Scientist: The target is a DUF3888 domain-containing protein from Bacillales: MRRPSILLVSITLLFLITTKVYSQDELTREKLLEETLLVRFDPTILEITDKLFMCERIIDIKRVDGDRKHEITIEVVTFEQAHSPPYDLFRITLIDTPSEINVINVKRARNLSTEQLNKHCGFKEGDM

The starting nanobody, numbered sequentially rather than by an antibody scheme, is: EVQLLESGGGLVQPGGSLRLSCAASGRIFRIWIMAWFRQAPGKERELVSEISIAGKANYADSVKGRFTISRDNSKNTLYLQMNSLKPEDTAVYYCNALISPDDETSDYWGQGTLVTVSS

The two are predicted to dock like this:
């Protein structure tokens, strides 16, 4: 009889190895698609925030009335000179069509705490 | 591992020009912001200019109109064109970048390049 503890250790080690290999695969198709869309919306986002921003991410995409109209929700974190506080979170919802981009909602949470900033931007404790 | 390497510093006379470069290398998913800082002898490090992933730039008042920041995202390289240099621009210039090598984001710093403006 094979010992189940040996098989369990081998499976666990394989998962650890694959997670390390996966973390080195930096650009998936999904990340490249998100990047492509974000680049399209950067001028619109910058007009709304009127500040430098970071941690840009698409958090939702929905079809609206067929396949040529989409509602897209984007989050960005704005900052002051030299990456300094206050850090504000903008959540921007827009409608994207072949002919135009229309902003339909903007929410702003001002003066994020360090914990909120780390959560939204993935900062390690002490980096900023 | 992510590294920033500055180049293009040197000695120049007042009114002269220099072009600084900073190349980012290593595992890079995204560079959110790149910036130039400088530290003159006996002074604290100060922001010179910064440029976001969207291409918007900010400048310190002391360099506005004389310095131009730019980034080439295809090469992960930051530039600073410095024109009409003054003795007060003498400093070590540091490249700084806010980089995500994976899902986490950190500040990275170069080793610095010396710019001396002297008559």
């Amino acid at each position: 009889m094979r010992r189940p503890s040996i098989l369990l250790v081998s499976i666990t080690l394989l998962f650890l190895i694959t997670t390390k290999v996966y973390s080195q695969d930096e650009l998936t198709r999904e990340k490249l698609l998100e990047e492509t869309l974000l680049v399209r919306f950067d001028p619109t986002i910058l007009e709304i925030t009127d500040k430098l921003f970071m941690c840009e991410r698409i958090i939702d995409i929905k079809r609206v009335d067929g396949d040529r109209k989409h509602e897209i929700t984007i989050e960005v974190v704005t900052f002051e000179q030299a990456h300094s506080p206050p850090y504000d979170l903008f959540r921007i919802t827009l409608i994207d069509t072949p002919s135009e981009i229309n902003v339909i909602n903007v929410k702003r949470a001002r003066n994020l705490s360090t914990e909120q900033l780390n959560k939204h931007c993935g900062f390690k404790e002490g980096d900023m | 591992e992510v590294q920033l390497l500055e180049s293009g510093g040197g000695l120049v006379q007042p009114g002269g020009s220099l072009r600084l470069s900073c190349a980012a290398s290593g595992r890079i998913f995204r560079i959110w912001i790149m910036a130039w800082f400088r530290q003159a002898p006996g002074k604290e490090r100060e922001l010179v200019s910064e440029i976001s992933i969207a291409g918007k730039a900010n400048y310190a008042d002391s360099v506005k109109g004389r310095f131009t920041i730019s980034r080439d995202n295809s090469k992960n390289t930051l530039y600073l064109q410095m024109n009409s240099l003054k003795p007060e621009d003498t400093a070590v210039y540091y490249c700084n970048a806010l980089i995500s090598p994976d899902d986490e984001t950190s500040d990275y710093w170069g080793q610095g390049t010396l710019v001396t403006v002297s008559s």

Colleague: Every structure and binding outcome here is computed, not measured.

Scientist: Which direction does binding move with Arg30Trp in the binder's CDR1?

Colleague: Downward, in the prediction. Arg30 only brushes a mostly acidic target patch that includes Glu34, Glu35 and Glu56. With tryptophan there is no reliable pose. A positive charge probably suits this patch better than a bulky neutral ring.

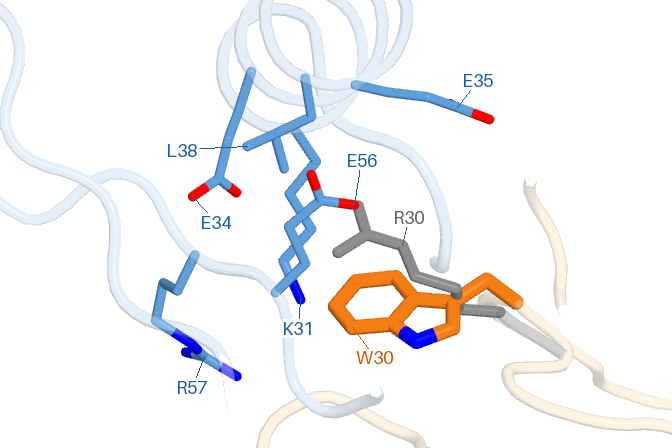
Arg30Trp overlaid on the parent's pose near target Glu34, Glu35 and Glu56, with the old side chain gray, the new one orange and target residues blue. Here and below, any dashes link polar atoms that lie close in one sampled model; the description keeps to bonds found in a majority of the models.

Scientist: Does Lys56Leu, in CDR2, represent an improvement in binding?

Colleague: No; predicted binding is neither better nor worse. Lysine lies against target Leu46 and Leu52, while leucine keeps only Leu46, apparently at little cost. The starting design remains the parent.

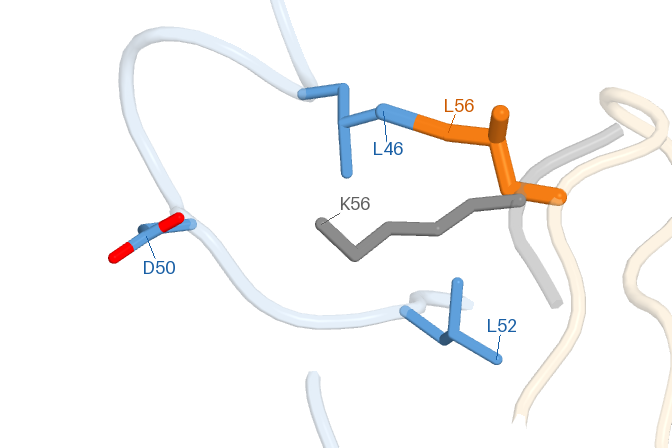
Lys56Leu beside target Leu46, Asp50 and Leu52.

Scientist: Quick sanity check on Thr105Ser in CDR3: gain, loss, or wash?

Colleague: A predicted loss. Thr105 hydrogen-bonds to the target backbone at Cys121 and Gly122 and rests against Phe123. The variant cannot be placed with confidence. Serine keeps the hydroxyl but lacks the methyl, so reduced packing may be responsible.

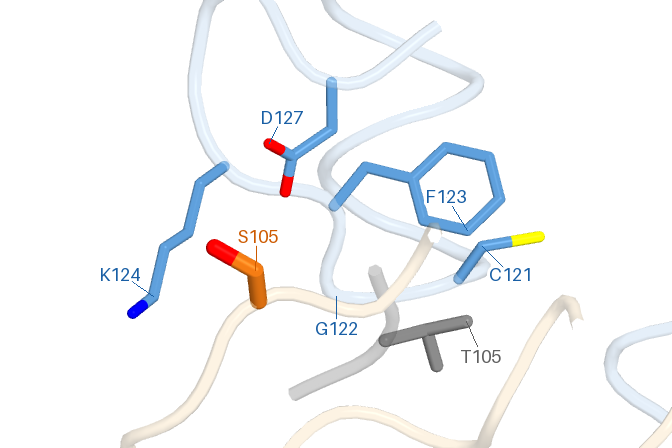
Thr105Ser overlaid on the parent's pose, with target Cys121, Gly122 and Phe123.

Scientist: I was wondering whether Ile33Arg, in CDR1, makes this a weaker binder.

Colleague: Yes, it is predicted to be weaker. Ile33 sits against the rings of target Phe79 and His83, and the variant has no dependable pose. A long, charged side chain seems a poor substitute for a compact hydrophobic one there.

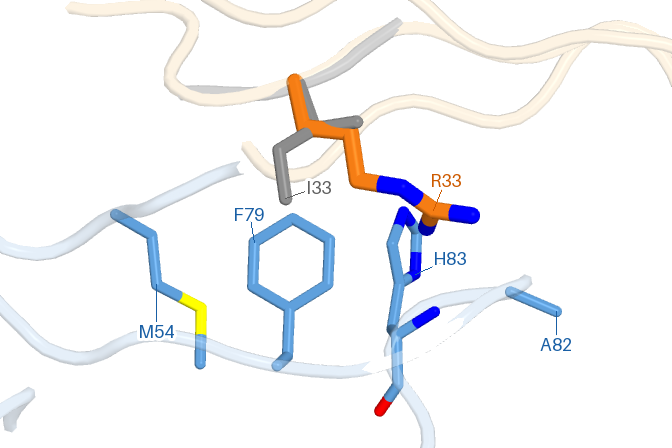
Ile33Arg overlaid on the parent's pose, with target Met54, Phe79 and His83.

Scientist: Which way does binding move with Asp103Ala in CDR3?

Colleague: Downward, as modelled. Asp103 forms a salt bridge with target Lys31, which alanine cannot make. That may explain the drop, though the variant's placement is uncertain.

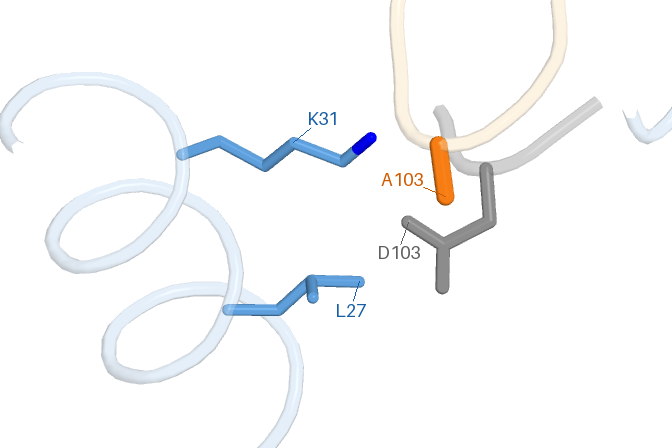
Asp103Ala near target Leu27 and Lys31.

Scientist: Is Arg30Leu together with Ser52Thr in CDR2 an improvement?

Colleague: No, a predicted regression. In the parent, Arg30 skims the acidic patch and Ser52 grazes target Leu52. No convincing pose emerges for the variant. Losing the positive charge could again matter, but this trial cannot separate the swaps.

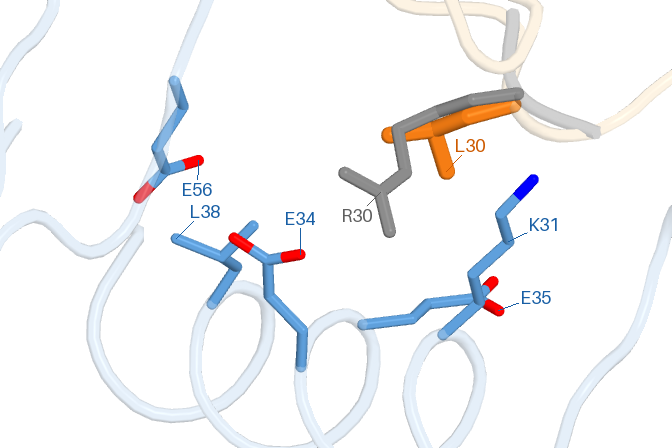
Arg30Leu near target Glu34, Glu35 and Glu56.

Scientist: Ser52Asn with Lys56Arg: gain, loss, or wash?

Colleague: A predicted gain, and this becomes the parent. Where serine hardly reached, the binder's Asn52 packs against target Leu52 and hydrogen-bonds to the backbone of Phe53. Arg56 keeps lysine's contacts and adds a salt bridge to target Asp50, while binder Ala54 picks up target Leu46. Either swap could be helping.

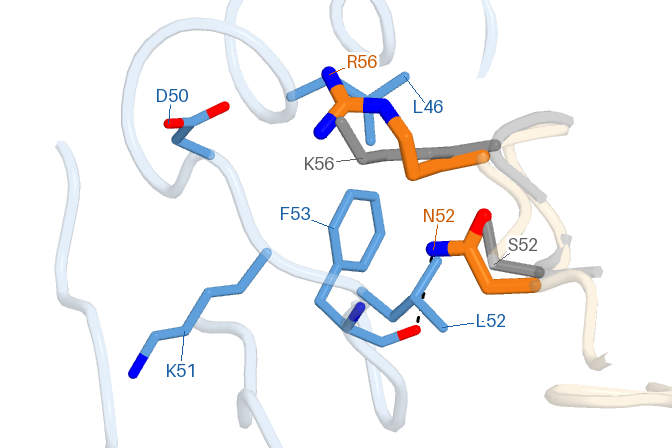
Ser52Asn and Lys56Arg with target Leu46, Asp50, Leu52 and Phe53.

Scientist: Could you tell me whether Ser100Gln, in CDR3, weakens binding?

Colleague: It is predicted to strengthen it, in fact, so the swap is kept. Neither residue makes a lasting contact with the target. Binder Glu50 gains packing against target Ala82, but the contacts don't really explain the improvement.

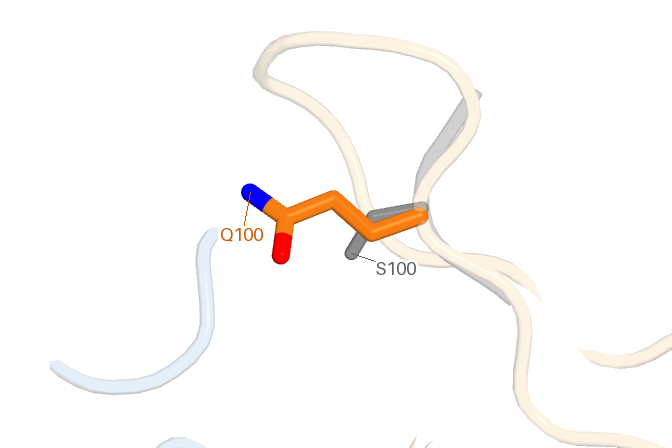
Ser100Gln, with no target residue close enough to draw.

Scientist: Which direction does binding take with Leu98Ile in CDR3?

Colleague: Sharply downward, by prediction. Leu98 nestles against target Phe123 and Met128, and the isoleucine variant has no trustworthy pose. Both residues are hydrophobic, so branching closer to the backbone may be awkward in this parent's loop.

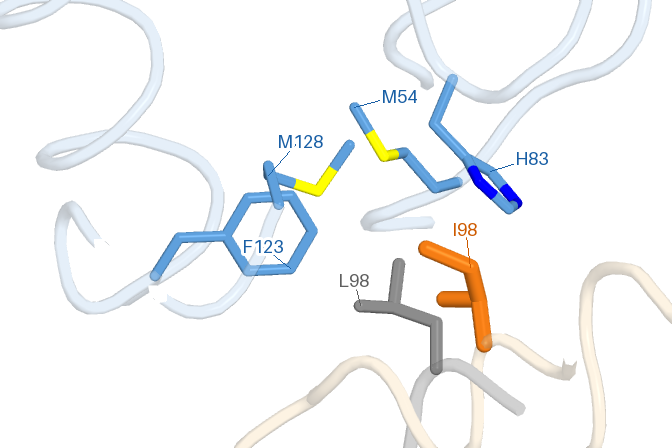
Leu98Ile among target His83, Phe123 and Met128.

Scientist: Does Ala57Gly, in CDR2, improve binding?

Colleague: No, it is a large predicted regression. Alanine just grazes target Leu52, and glycine makes no steady contact. So small a contact hardly explains the drop; extra loop flexibility is one possibility.

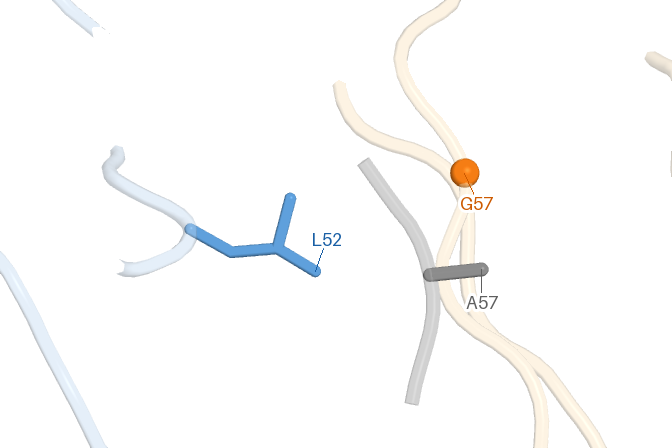
Ala57Gly beside target Leu52.

Scientist: Quick check on Arg56Gly: gain, loss, or wash?

Colleague: A computed gain, giving a new parent. Arginine was packed against target Leu46 and Leu52, which glycine scarcely reaches, but the backbone of binder Tyr59 gains a hydrogen bond to target Gln81. Glycine may let CDR2 settle differently, and a long side chain here appears dispensable.

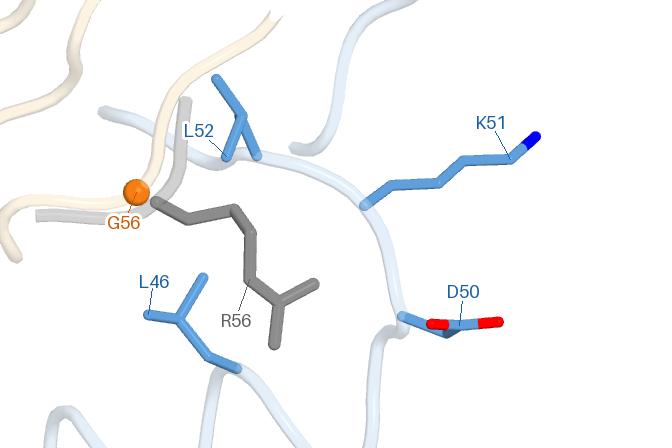
Arg56Gly near target Leu46, Asp50 and Leu52.

Scientist: I was wondering whether Phe29Ser, Leu98Ile, Asp102Gly and Thr105His together make a weaker binder.

Colleague: Not weaker; stronger, according to the prediction, and all are carried forward. Ser29 gives up phenylalanine's contact with target Lys31. Ile98 keeps target Phe123 and Met128 and adds His83. Gly102 hydrogen-bonds through its backbone to target Lys124, where aspartate had no stable contact. His105 trades threonine's contacts for packing against target Lys124 and Asp127, with a hydrogen bond to the latter.

Elsewhere, binder Arg30 gains a salt bridge to target Glu34 and packing against Glu35, binder Trp32 exchanges target Glu56 for Cys121, and binder Ala54 leaves target Leu46. No single swap can take the credit, but since Leu98Ile fared so poorly alone, its effect probably depends on its surroundings.

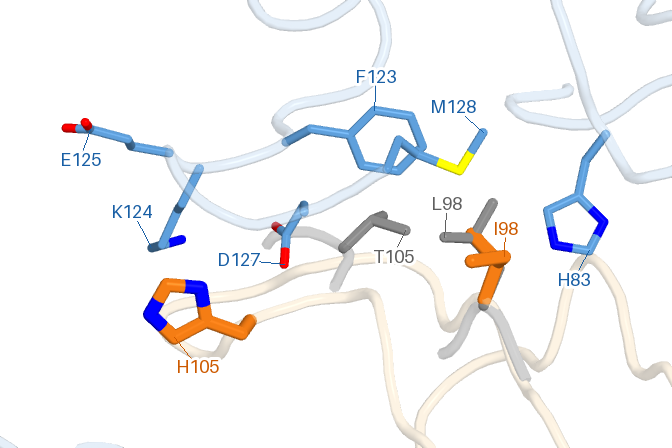
Thr105His and Leu98Ile, with the old binder overlaid on the new pose, near target His83, Phe123, Lys124 and Asp127.

Scientist: Where does binding go with Gly56Lys, Ile98Leu, His105Ser and Ser106Gln?

Colleague: Steeply downward, as predicted. Lys56 lies against target Leu46, Lys51 and Leu52, but Leu98 retains only target Phe123. Ser105 contacts target Cys121 and Phe123 instead of Lys124 and Asp127, and Gln106 loses serine's hold on target Phe123 and Asp127. Binder Asp103 regains its bridge to target Lys31, yet the looser grip around Asp127 and Met128 plausibly outweighs the additions.

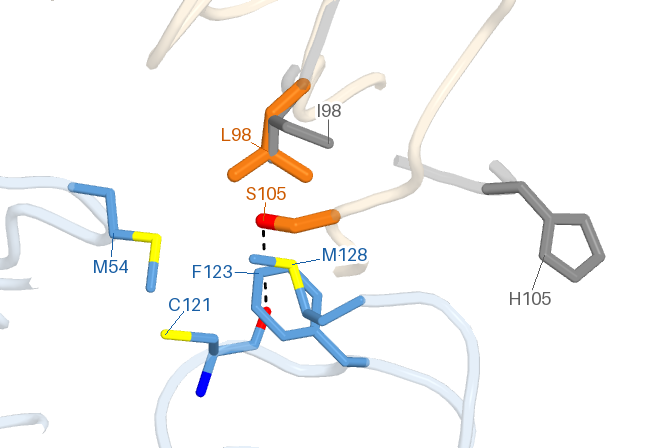
His105Ser and Ile98Leu, with the old binder overlaid on the new pose, near target Cys121, Phe123 and Met128.

Scientist: Does combining Glu50Asp, Ile53Gln, Tyr59Phe and Gly102Ser represent an improvement?

Colleague: No, a large regression in modelled binding. The shorter Asp50 still hydrogen-bonds to target His83 and now touches Leu52, but loses glutamate's bonds to the backbone of Ala82 and His83. Phe59 and Ser102 lose the backbone bonds to target Gln81 and Lys124, respectively. Gln53 engages target Phe53 and Glu56, which isoleucine only skimmed, and binder Arg30 shifts from target Glu34 and Glu35 to Asp42 and Glu56. The lost backbone bonds may matter most, though no swap is isolated.

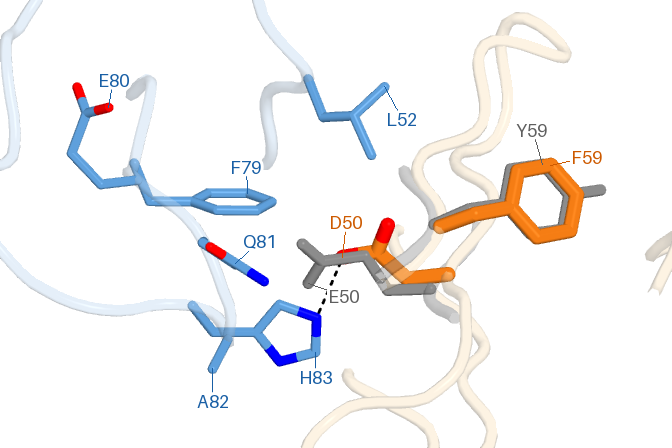
Glu50Asp and Tyr59Phe with target Gln81, Ala82 and His83.

Scientist: Arg30Lys: gain, loss, or wash?

Colleague: A large predicted loss. In this parent, Arg30 forms salt bridges with target Glu34 and Glu35, and the lysine variant cannot be placed reliably. Charge alone therefore seems insufficient; arginine's broad guanidinium group may span neighbouring carboxylates in a way lysine's amine cannot.

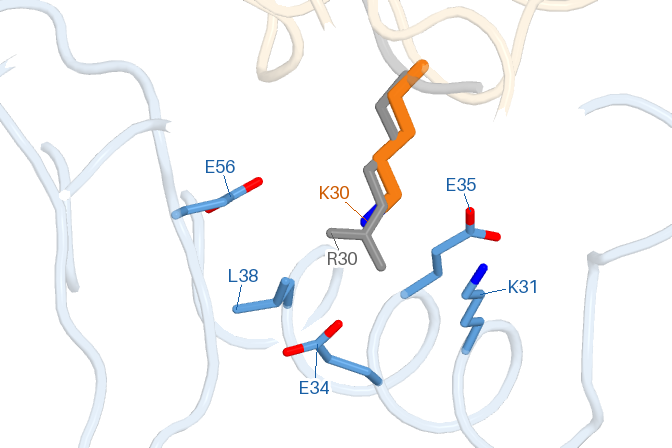
Arg30Lys overlaid on the parent's pose, with target Glu34, Glu35 and Glu56.

Scientist: Might you tell me if Asn58Phe, in CDR2, makes the binder weaker?

Colleague: Yes, much weaker in the prediction. Asn58 touches target Leu52 and Gln81, while phenylalanine keeps only Gln81. Binder Glu50 and Tyr59 lose their own contacts with that glutamine, and Arg30 loses its bridge to target Glu34. The ring may be crowding its neighbours out of position.

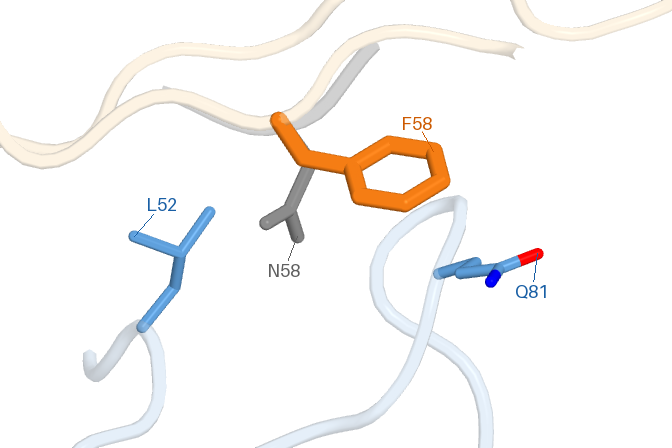
Asn58Phe beside target Leu52 and Gln81.

Scientist: Which direction does binding move with Trp32Leu, Asn52Tyr, Ser106Asp and Asp107Thr?

Colleague: Far downward, as computed. In the parent, Trp32 covers target Met54, Cys55, Cys121 and Phe123, Asn52 bonds to the backbone of target Phe53, and Ser106 and Asp107 bond through their backbones to target Asp127. The variant has no credible pose. Lost aromatic surface at 32, crowding at 52 or charge repulsion at 106 could each contribute.

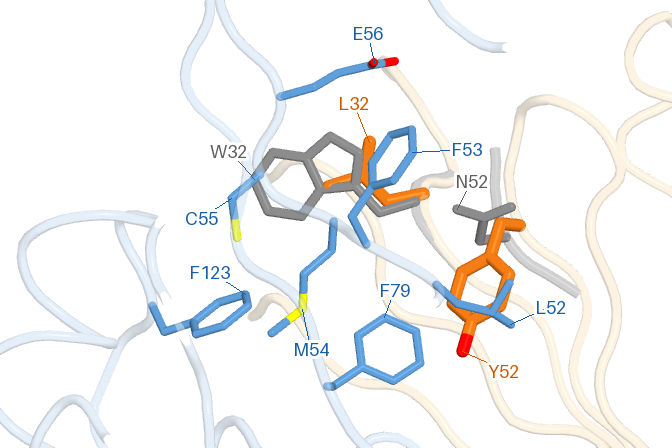
Trp32Leu and Asn52Tyr overlaid on the parent's pose, with target Leu52, Phe53, Met54, Cys55 and Phe123.

Scientist: Which design comes out best overall?

Colleague: The one carrying Phe29Ser, Ser52Asn, Lys56Gly, Leu98Ile, Ser100Gln, Asp102Gly and Thr105His. It is predicted to bind far better than the start, with a confidently modelled interface. Its sequence is: EVQLLESGGGLVQPGGSLRLSCAASGRISRIWIMAWFRQAPGKERELVSEINIAGGANYADSVKGRFTISRDNSKNTLYLQMNSLKPEDTAVYYCNAIIQPGDEHSDYWGQGTLVTVSS

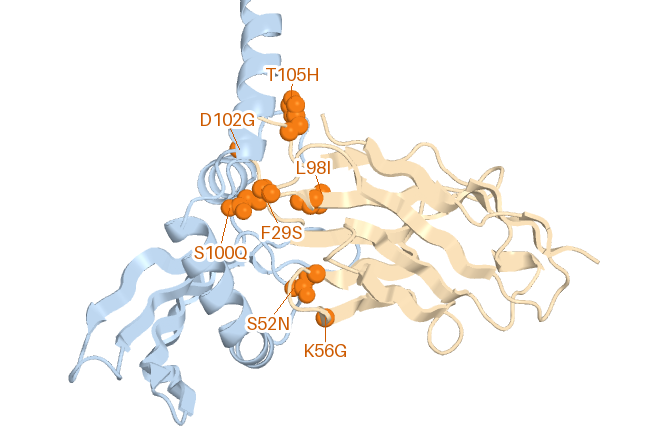
The whole final complex, with the target pale blue, the binder pale orange and side chains that differ from the start as orange spheres.

Scientist: So what does this target want from a binder?

Colleague: In CDR1, the predictions favor arginine at 30 for target Glu34 and Glu35, and a compact hydrophobic residue at 33 against target Phe79 and His83. Trp32 supplies broad packing, though it is never changed alone.

In CDR2, they favor polar side chains that reach the target's backbone: Glu50 for Ala82 and His83, and Asn52 for Phe53. Binder Asn58 and Tyr59 hold target Gln81, with framework Phe37 and Leu47 packing nearby. Glycine is preferred at 56, but alanine at 57.

In CDR3, they favor Ile98, Gly102 and His105 as a set, combining hydrophobic contact at target Phe123 and Met128 with hydrogen bonds to Lys124 and Asp127, supported by the backbone of binder Ser106 and Asp107.

The predictions argue against replacing Arg30, even with lysine, putting arginine at 33 or a bulky ring at 58, and giving up the contacts with target Asp127. They also caution that a swap as modest as Leu98Ile can be costly alone yet belong to a better design in combination.